Interviewer: How can a small protein grip a surface where greasy side chains lie among charged ones, without burying a charge unpaired? The target is a universal stress protein from Actinomycetes, and the binder has 71 residues.

Target: MTIVGVDTGSRSLREADHLIHDLVDRLRLPVVACTHLIRGARPHVAVSLEFDGPWSELVDFTAGVAVGADRSGPPDLSAAAVEALAQHRVSGRAVVFPGSGGLTGGVRVGDVLARSPITRFQVIGGPDQPGPDDVLDTRDHLRPEWQAGELVLAVTPAGPGRYAPFEVPNPTPCCADHD

Starting binder: NYDYGFKNFSKERLRKVLEEFLDKYEDQYGYLYEEDLTDEDIDELVEDLLKNDYDYANLGENIEKFRKRFR

Modelled complex:
Amino acid sequence: MTIVGVDTGSRSLREADHLIHDLVDRLRLPVVACTHLIRGARPHVAVSLEFDGPWSELVDFTAGVAVGADRSGPPDLSAAAVEALAQHRVSGRAVVFPGSGGLTGGVRVGDVLARSPITRFQVIGGPDQPGPDDVLDTRDHLRPEWQAGELVLAVTPAGPGRYAPFEVPNPTPCCADHD
Amino acid sequence: NYDYGFKNFSKERLRKVLEEFLDKYEDQYGYLYEEDLTDEDIDELVEDLLKNDYDYANLGENIEKFRKRFR
Repeated sequence: MTIVGVDTGSRSLREADHLIHDLVDRLRLPVVACTHLIRGARPHVAVSLEFDGPWSELVDFTAGVAVGADRSGPPDLSAAAVEALAQHRVSGRAVVFPGSGGLTGGVRVGDVLARSPITRFQVIGGPDQPGPDDVLDTRDHLRPEWQAGELVLAVTPAGPGRYAPFEVPNPTPCCADHD
Repeated sequence: NYDYGFKNFSKERLRKVLEEFLDKYEDQYGYLYEEDLTDEDIDELVEDLLKNDYDYANLGENIEKFRKRFR
């Protein structure tokens, strides 16, 4: 089992998600991948990936990389890659996780709990907690967070017995941010 | 019989809901954006949500659209 931290200096979660998807596509293996907010004078986003296979050089010399005891790239990016590696499954925002590909459309809350590592919901903007027969409108964009080793999905009320993810999908049909 | 739309919320209640949303939003995005929403921005968003008959189902999208107007 390989865990790697990578920092290319992504300035947005969208850029970091694209990096994750590019790396996952190149690895061609089942992956658990997360984004990690890097605090400091220049806030940015690093990523971590976990897979069963060898790490190869999938990023160039301008990226920070940490795998095992090995470090490479510019010192600041390398240090952030080390942090992303260390925080994998401890904290961070999960982009790819077991069962994530099957959680699309409207799903029962009970099925989310049964079909993925998500164990808890944080409800934002309402007093109730989801019951197992309630429906989550996934919007095909679930980004749960690791919180002390527990995977938690932030959701909002979306009608009687219905919830939606707190984080909205990125583009509209017109691709508002990146066309 | 819950009303999940905002049209029956007082301005004070809706403001508290938005503050909770924005606190979570800042935890996830605050280090990547130039500026948080001001109290005046939040007041404008409250009025927009009440006027346009939005509800919880679209709150996240409406906050994103609103933030893009100020970014």

Designer: It has to pair nonpolar surfaces while giving polar groups a partner or access to water. All structures here are computed, and every verdict on binding is a prediction from a modeled interface, not a measurement.

Interviewer: What does E20Q+Q28L+G60Y do?

Designer: It is predicted to boost binding and becomes the parent sequence. In the first helix, Leu28 trades a hydrogen bond to the target's Glu145 for packing against it, still touching Phe166. In the third helix, Tyr60 covers target residues Phe166, Glu167 and Val168, where glycine offered almost nothing. Gln20 keeps the hydrogen bond to the target's Gly125 backbone. Added nonpolar contact probably helps, though no mutation is isolated.

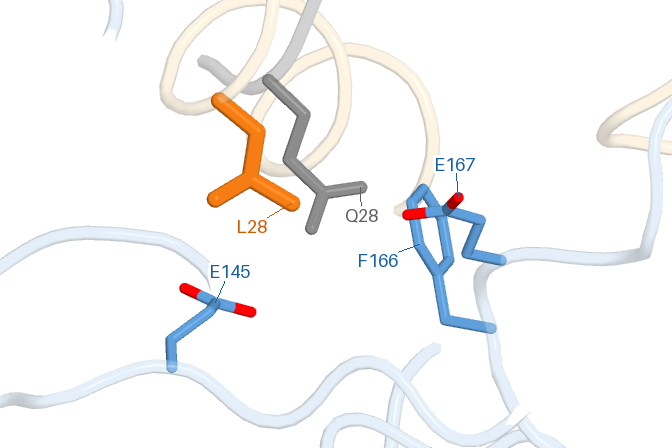
Q28L beside Glu145, Phe166 and Glu167, with the old side chain gray, the new one orange and target residues blue. Dashes in these pictures mark polar contacts in a single prediction; some don't hold up in repeat predictions, and the text doesn't count them.

Interviewer: And Q20N+L28V?

Designer: This variant is predicted to diminish binding, and it has no reliable placement on the target. Both side chains are shorter, so they may fall short of the target's Gly125 and Phe166, respectively.

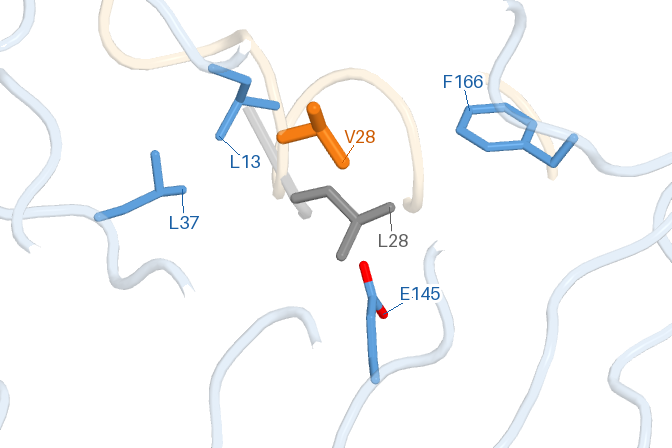
L28V with the target's Leu13, Leu37, Glu145 and Phe166.

Interviewer: What about F21L+K24V+L28N?

Designer: Those first-helix mutations are predicted to diminish binding sharply. In the parent sequence, Phe21 lies against the target's Ile124, Thr156 and Phe166, while Lys24 hydrogen-bonds to Gln122 and forms a salt bridge with Glu145. The variant's position is uncertain, but it gives up a ring, a charge and a greasy side chain together.

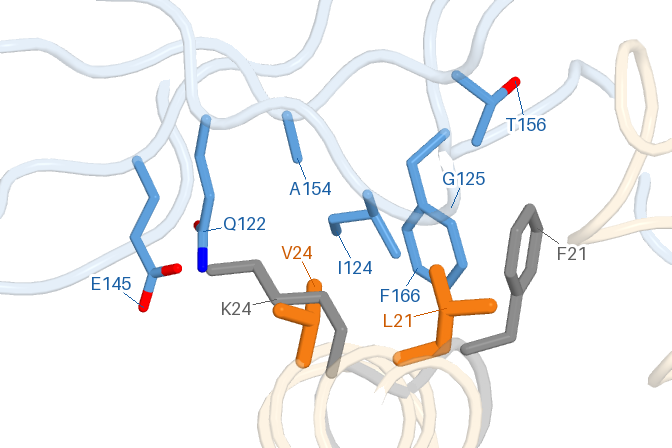
K24V and F21L near the target's Gln122, Ile124, Glu145, Thr156 and Phe166.

Interviewer: How does Y31P+Y54K fare?

Designer: The pair is predicted to boost binding and is carried forward. Loop residue 31, previously touching the target's Leu37, now also meets Arg39, and the binder's Leu32 gains the target's Pro43. Proline may steady this loop. Position 54 makes no lasting contact either way.

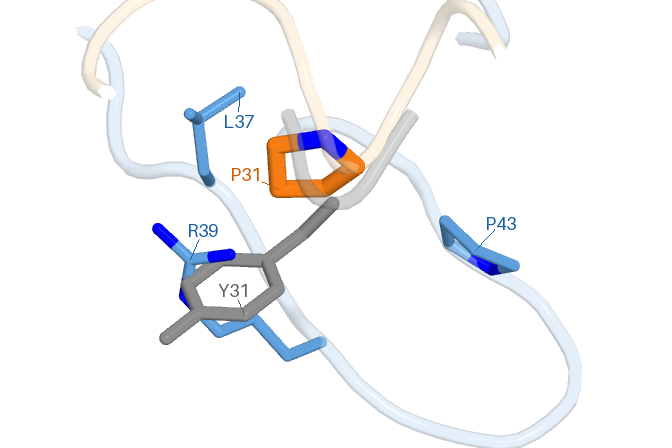
Y31P with the target's Leu37, Arg39 and Pro43.

Interviewer: What happens with F21N+Y29I+Y56M?

Designer: It is predicted to diminish binding greatly, leaving no dependable model of the complex. Asparagine is a poor match for Phe21's largely nonpolar surroundings. The loop tyrosines also go, with hydrogen bonds from Tyr29 to the target's Glu167 and Tyr56 to its Gly125, so the cause is unresolved.

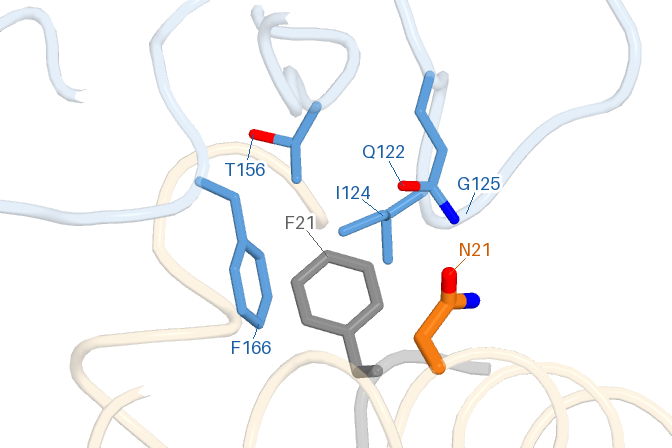
F21N among the target's Ile124, Thr156 and Phe166.

Interviewer: And Y4R+L32F+E35K?

Designer: Predicted binding is about unchanged, so the parent sequence stays. The binder shifts. Arg4 leaves tyrosine's place along target residues Pro157 to Gly159 and hydrogen-bonds to Thr156, but sits near the like-charged Arg139. Phe32 keeps only Leu37 and Val45 of leucine's target partners, and Lys35 has no steady contact. Gains and losses may cancel.

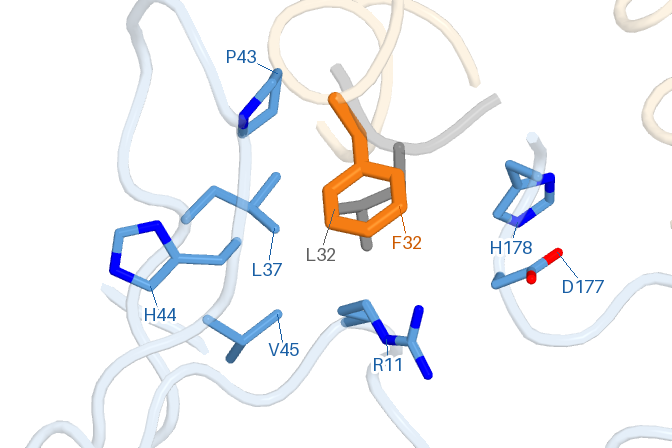
L32F by the target's Leu37, Pro43, His44 and Val45.

Interviewer: Where does Y25F+Y33W+E64I lead?

Designer: To a new parent sequence, as it is predicted to boost binding. Phe25, without the hydroxyl, settles against the target's Phe166, which tyrosine only grazed. Trp33 keeps the target's Pro173 but loses Thr172, Ile64 makes only glancing contact, and the binder's Tyr29 lets go of the target's Glu167. These mixed changes don't clearly explain the gain.

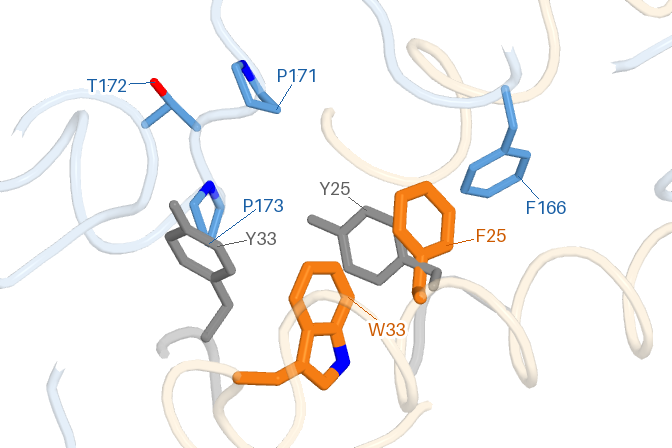
Y33W and Y25F with the target's Phe166, Thr172 and Pro173.

Interviewer: What of P31D+R71W?

Designer: It is predicted to leave binding much the same and isn't kept. Asp31 forms a salt bridge with the target's Arg39 but loses proline's contact with Leu37. At the binder's end, Trp71 gives up arginine's contact with the target's Cys175. An exposed salt bridge competes with water, which may limit its value.

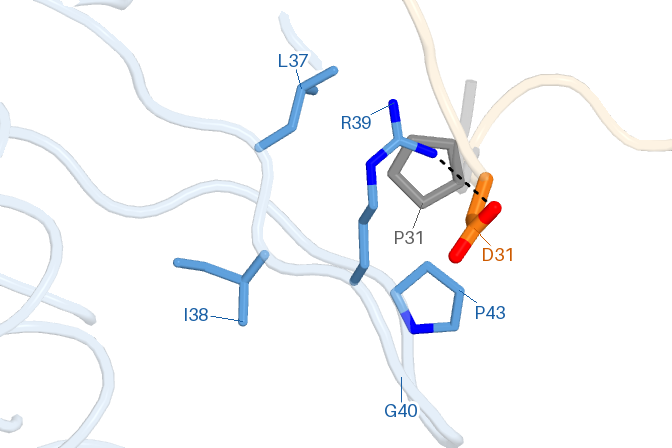
P31D near the target's Leu37, Arg39 and Pro43.

Interviewer: And Y29E+D39E+K68E?

Designer: This variant is predicted to boost binding and replaces the parent sequence. Glu29 touches the target's Leu13, as tyrosine did. Neither Glu39 nor Glu68 holds the target, though Lys68 had touched its Cys174. The binder's Leu28 gains the target's Leu13 and Glu167, and Leu32 gains Ser12, while Phe25 and Pro31 lose some contact. The benefit may come indirectly, through the leucines.

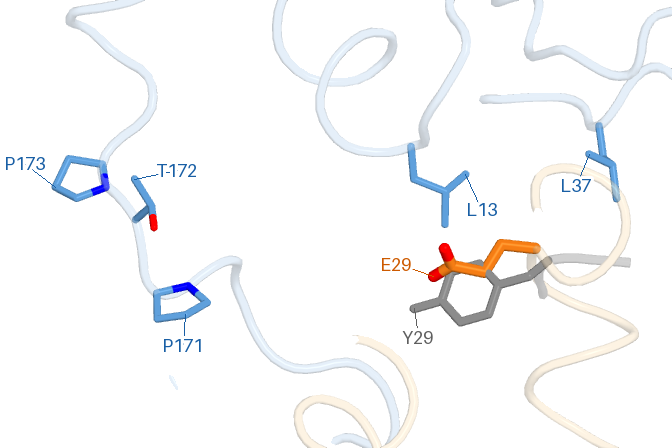
Y29E with the target's Leu13, Leu37 and Pro171 to Pro173.

Interviewer: How about E26R+L28F?

Designer: It is predicted to diminish binding substantially. Phe28 keeps leucine's partners and also reaches the target's Arg93 and Glu145, while the binder's Pro31 loses the target's Pro43. The ring may crowd charged groups. Alternatively, Arg26 may be repelled by the target's Arg39, which it brushes as glutamate did. More contact need not mean better fit.

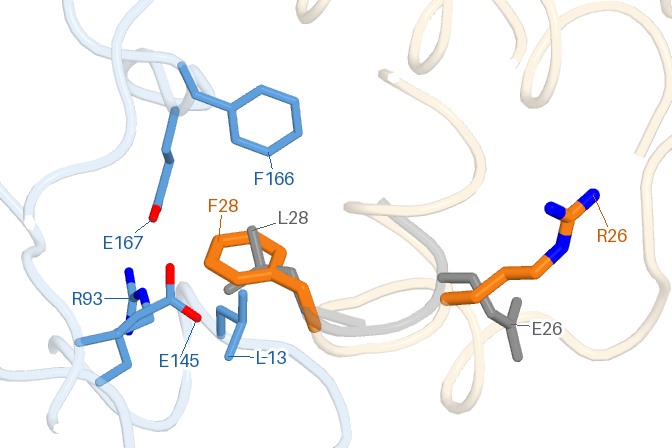
L28F and E26R, with the target's Leu13, Arg93, Glu145, Phe166 and Glu167.

Interviewer: What does D3N+A57G change?

Designer: Predicted binding holds level, and the parent sequence stands. Loop position 3 has no steady target contact in either form, and Gly57 loses only alanine's faint touch on the target's Arg139 and Val168.

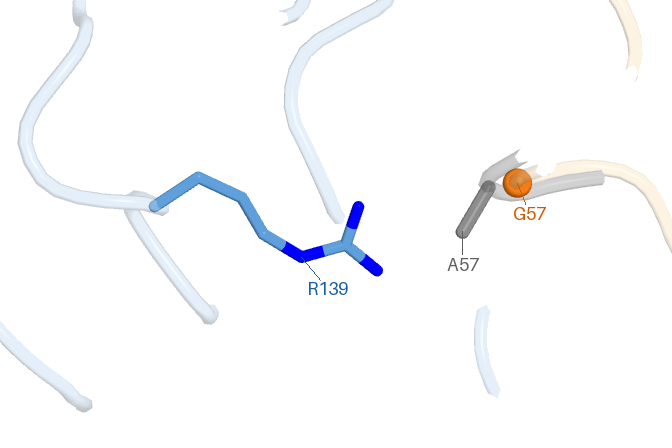
A57G beside the target's Arg139.

Interviewer: And V17F+Y60R?

Designer: Together they are predicted to diminish binding markedly. Arg60 retains the target's Glu167 but loses Phe166 and Val168, suggesting that tyrosine's broad ring suits this patch better. Phe17 still meets the target's Gly125, but the binder's Tyr56 no longer rests there, so crowding may contribute.

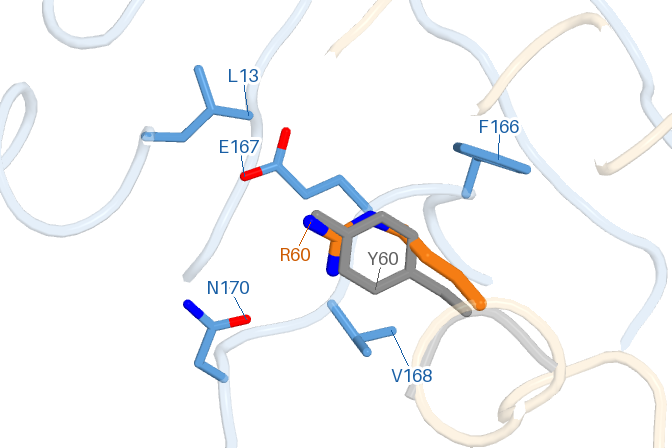
Y60R with the target's Phe166, Glu167 and Val168.

Interviewer: What comes of F21Y+K24D+F25W?

Designer: It is predicted to diminish binding severely, and no trustworthy arrangement emerges. Asp24 would replace the salt bridge to the target's Glu145 with a like charge. Tyr21 would bring a hydroxyl into a greasy patch, and Trp25 adds bulk near the target's Phe166. Any of these could hurt.

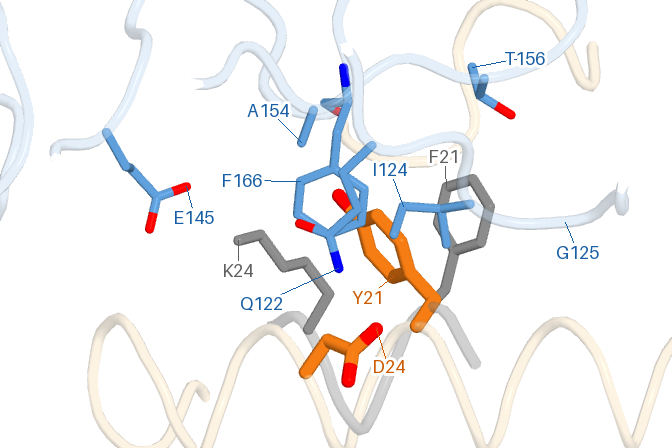
K24D and F21Y laid onto the parent sequence's pose, near the target's Gln122, Ile124, Glu145 and Phe166.

Interviewer: And Y56I+A57P?

Designer: These loop mutations are predicted to boost binding, and both are kept. Ile56 loses tyrosine's hydrogen bond to the target's Gly125 and only skims the surface. However, Pro57 rests on the target's Ala158 and accepts a backbone hydrogen bond from Arg139, which alanine hardly reached. The binder's Asn58 also bonds to that arginine. Proline may hold the loop in a suitable shape.

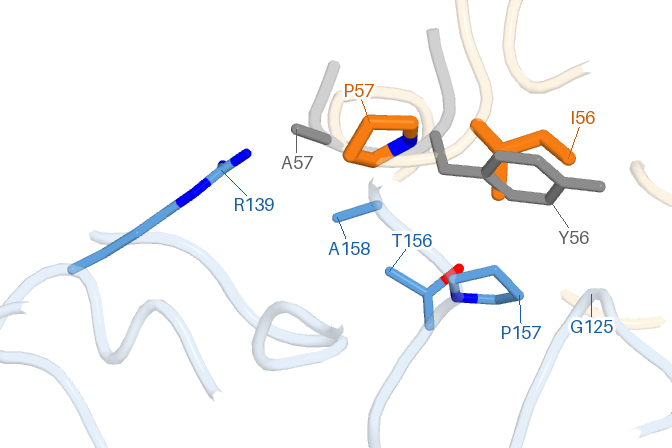
Y56I and A57P with the target's Gly125, Arg139, Pro157 and Ala158.

Interviewer: What does N8Y+V17I do?

Designer: The variant is predicted to diminish binding by a wide margin. Tyr8, like asparagine, makes no steady contact. Ile17 presses on the target's Gly125, which valine only grazed, and the binder's Pro57 loses its bond to the target's Arg139. As with Phe17, extra bulk may displace that loop, though neither enlargement appears alone.

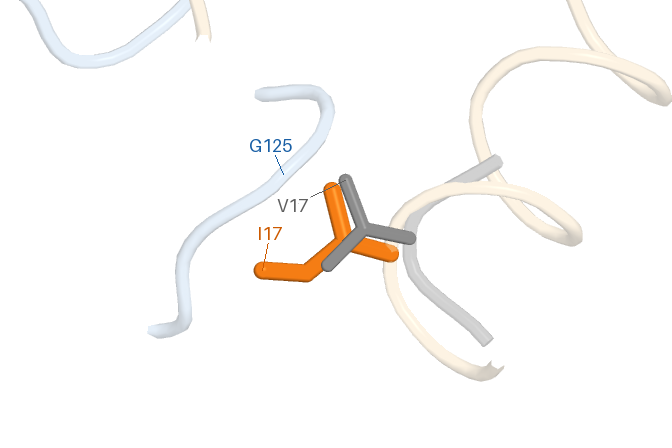
V17I next to the target's Gly125.

Interviewer: Which design is best overall?

Designer: The one completed by Y56I+A57P. It is predicted to bind far better than the start, with a confidently modeled interface.

Final binder: NYDYGFKNFSKERLRKVLEQFLDKFEDLEGPLWEEDLTEEDIDELVEDLLKNDKDIPNLYENIIKFRERFR

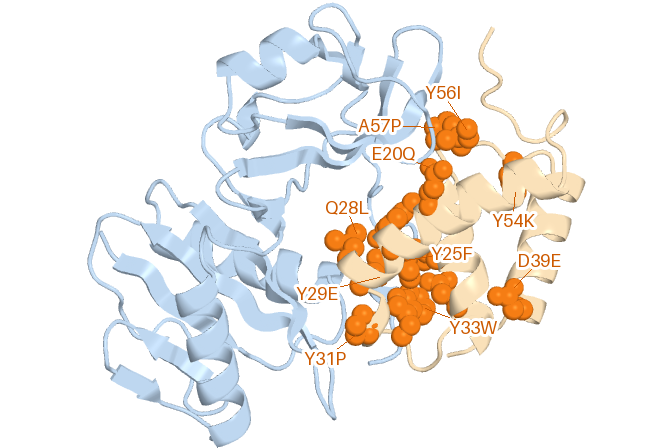
The final complex, with the target pale blue, the binder pale orange and side chains that differ from the start as orange spheres.

Interviewer: What does this target want from a binder?

Designer: The predictions favor nonpolar cover around the target's Phe166, supplied by Phe21, a mid-sized Leu28 and an aromatic Tyr60. The binder's Leu32 fits the target's Leu13, Leu37 and Val45 patch, Pro31 meets its Leu37 and Pro43, and Tyr4 lies along its Pro157 to Gly159.

They also favor well-placed polar partners: a long, positive Lys24 for the target's Glu145 and Gln122, Gln20 for its Gly125 backbone, and the Pro57 backbone with Asn58 for its Arg139.

Because the mutations come in groups, the cautions are inferences. The predictions favor avoiding extra bulk at binder position 17, smaller or more polar residues at 21, loss of the positive charge at 24, shorter or bulkier replacements for Leu28, and arginine at 60.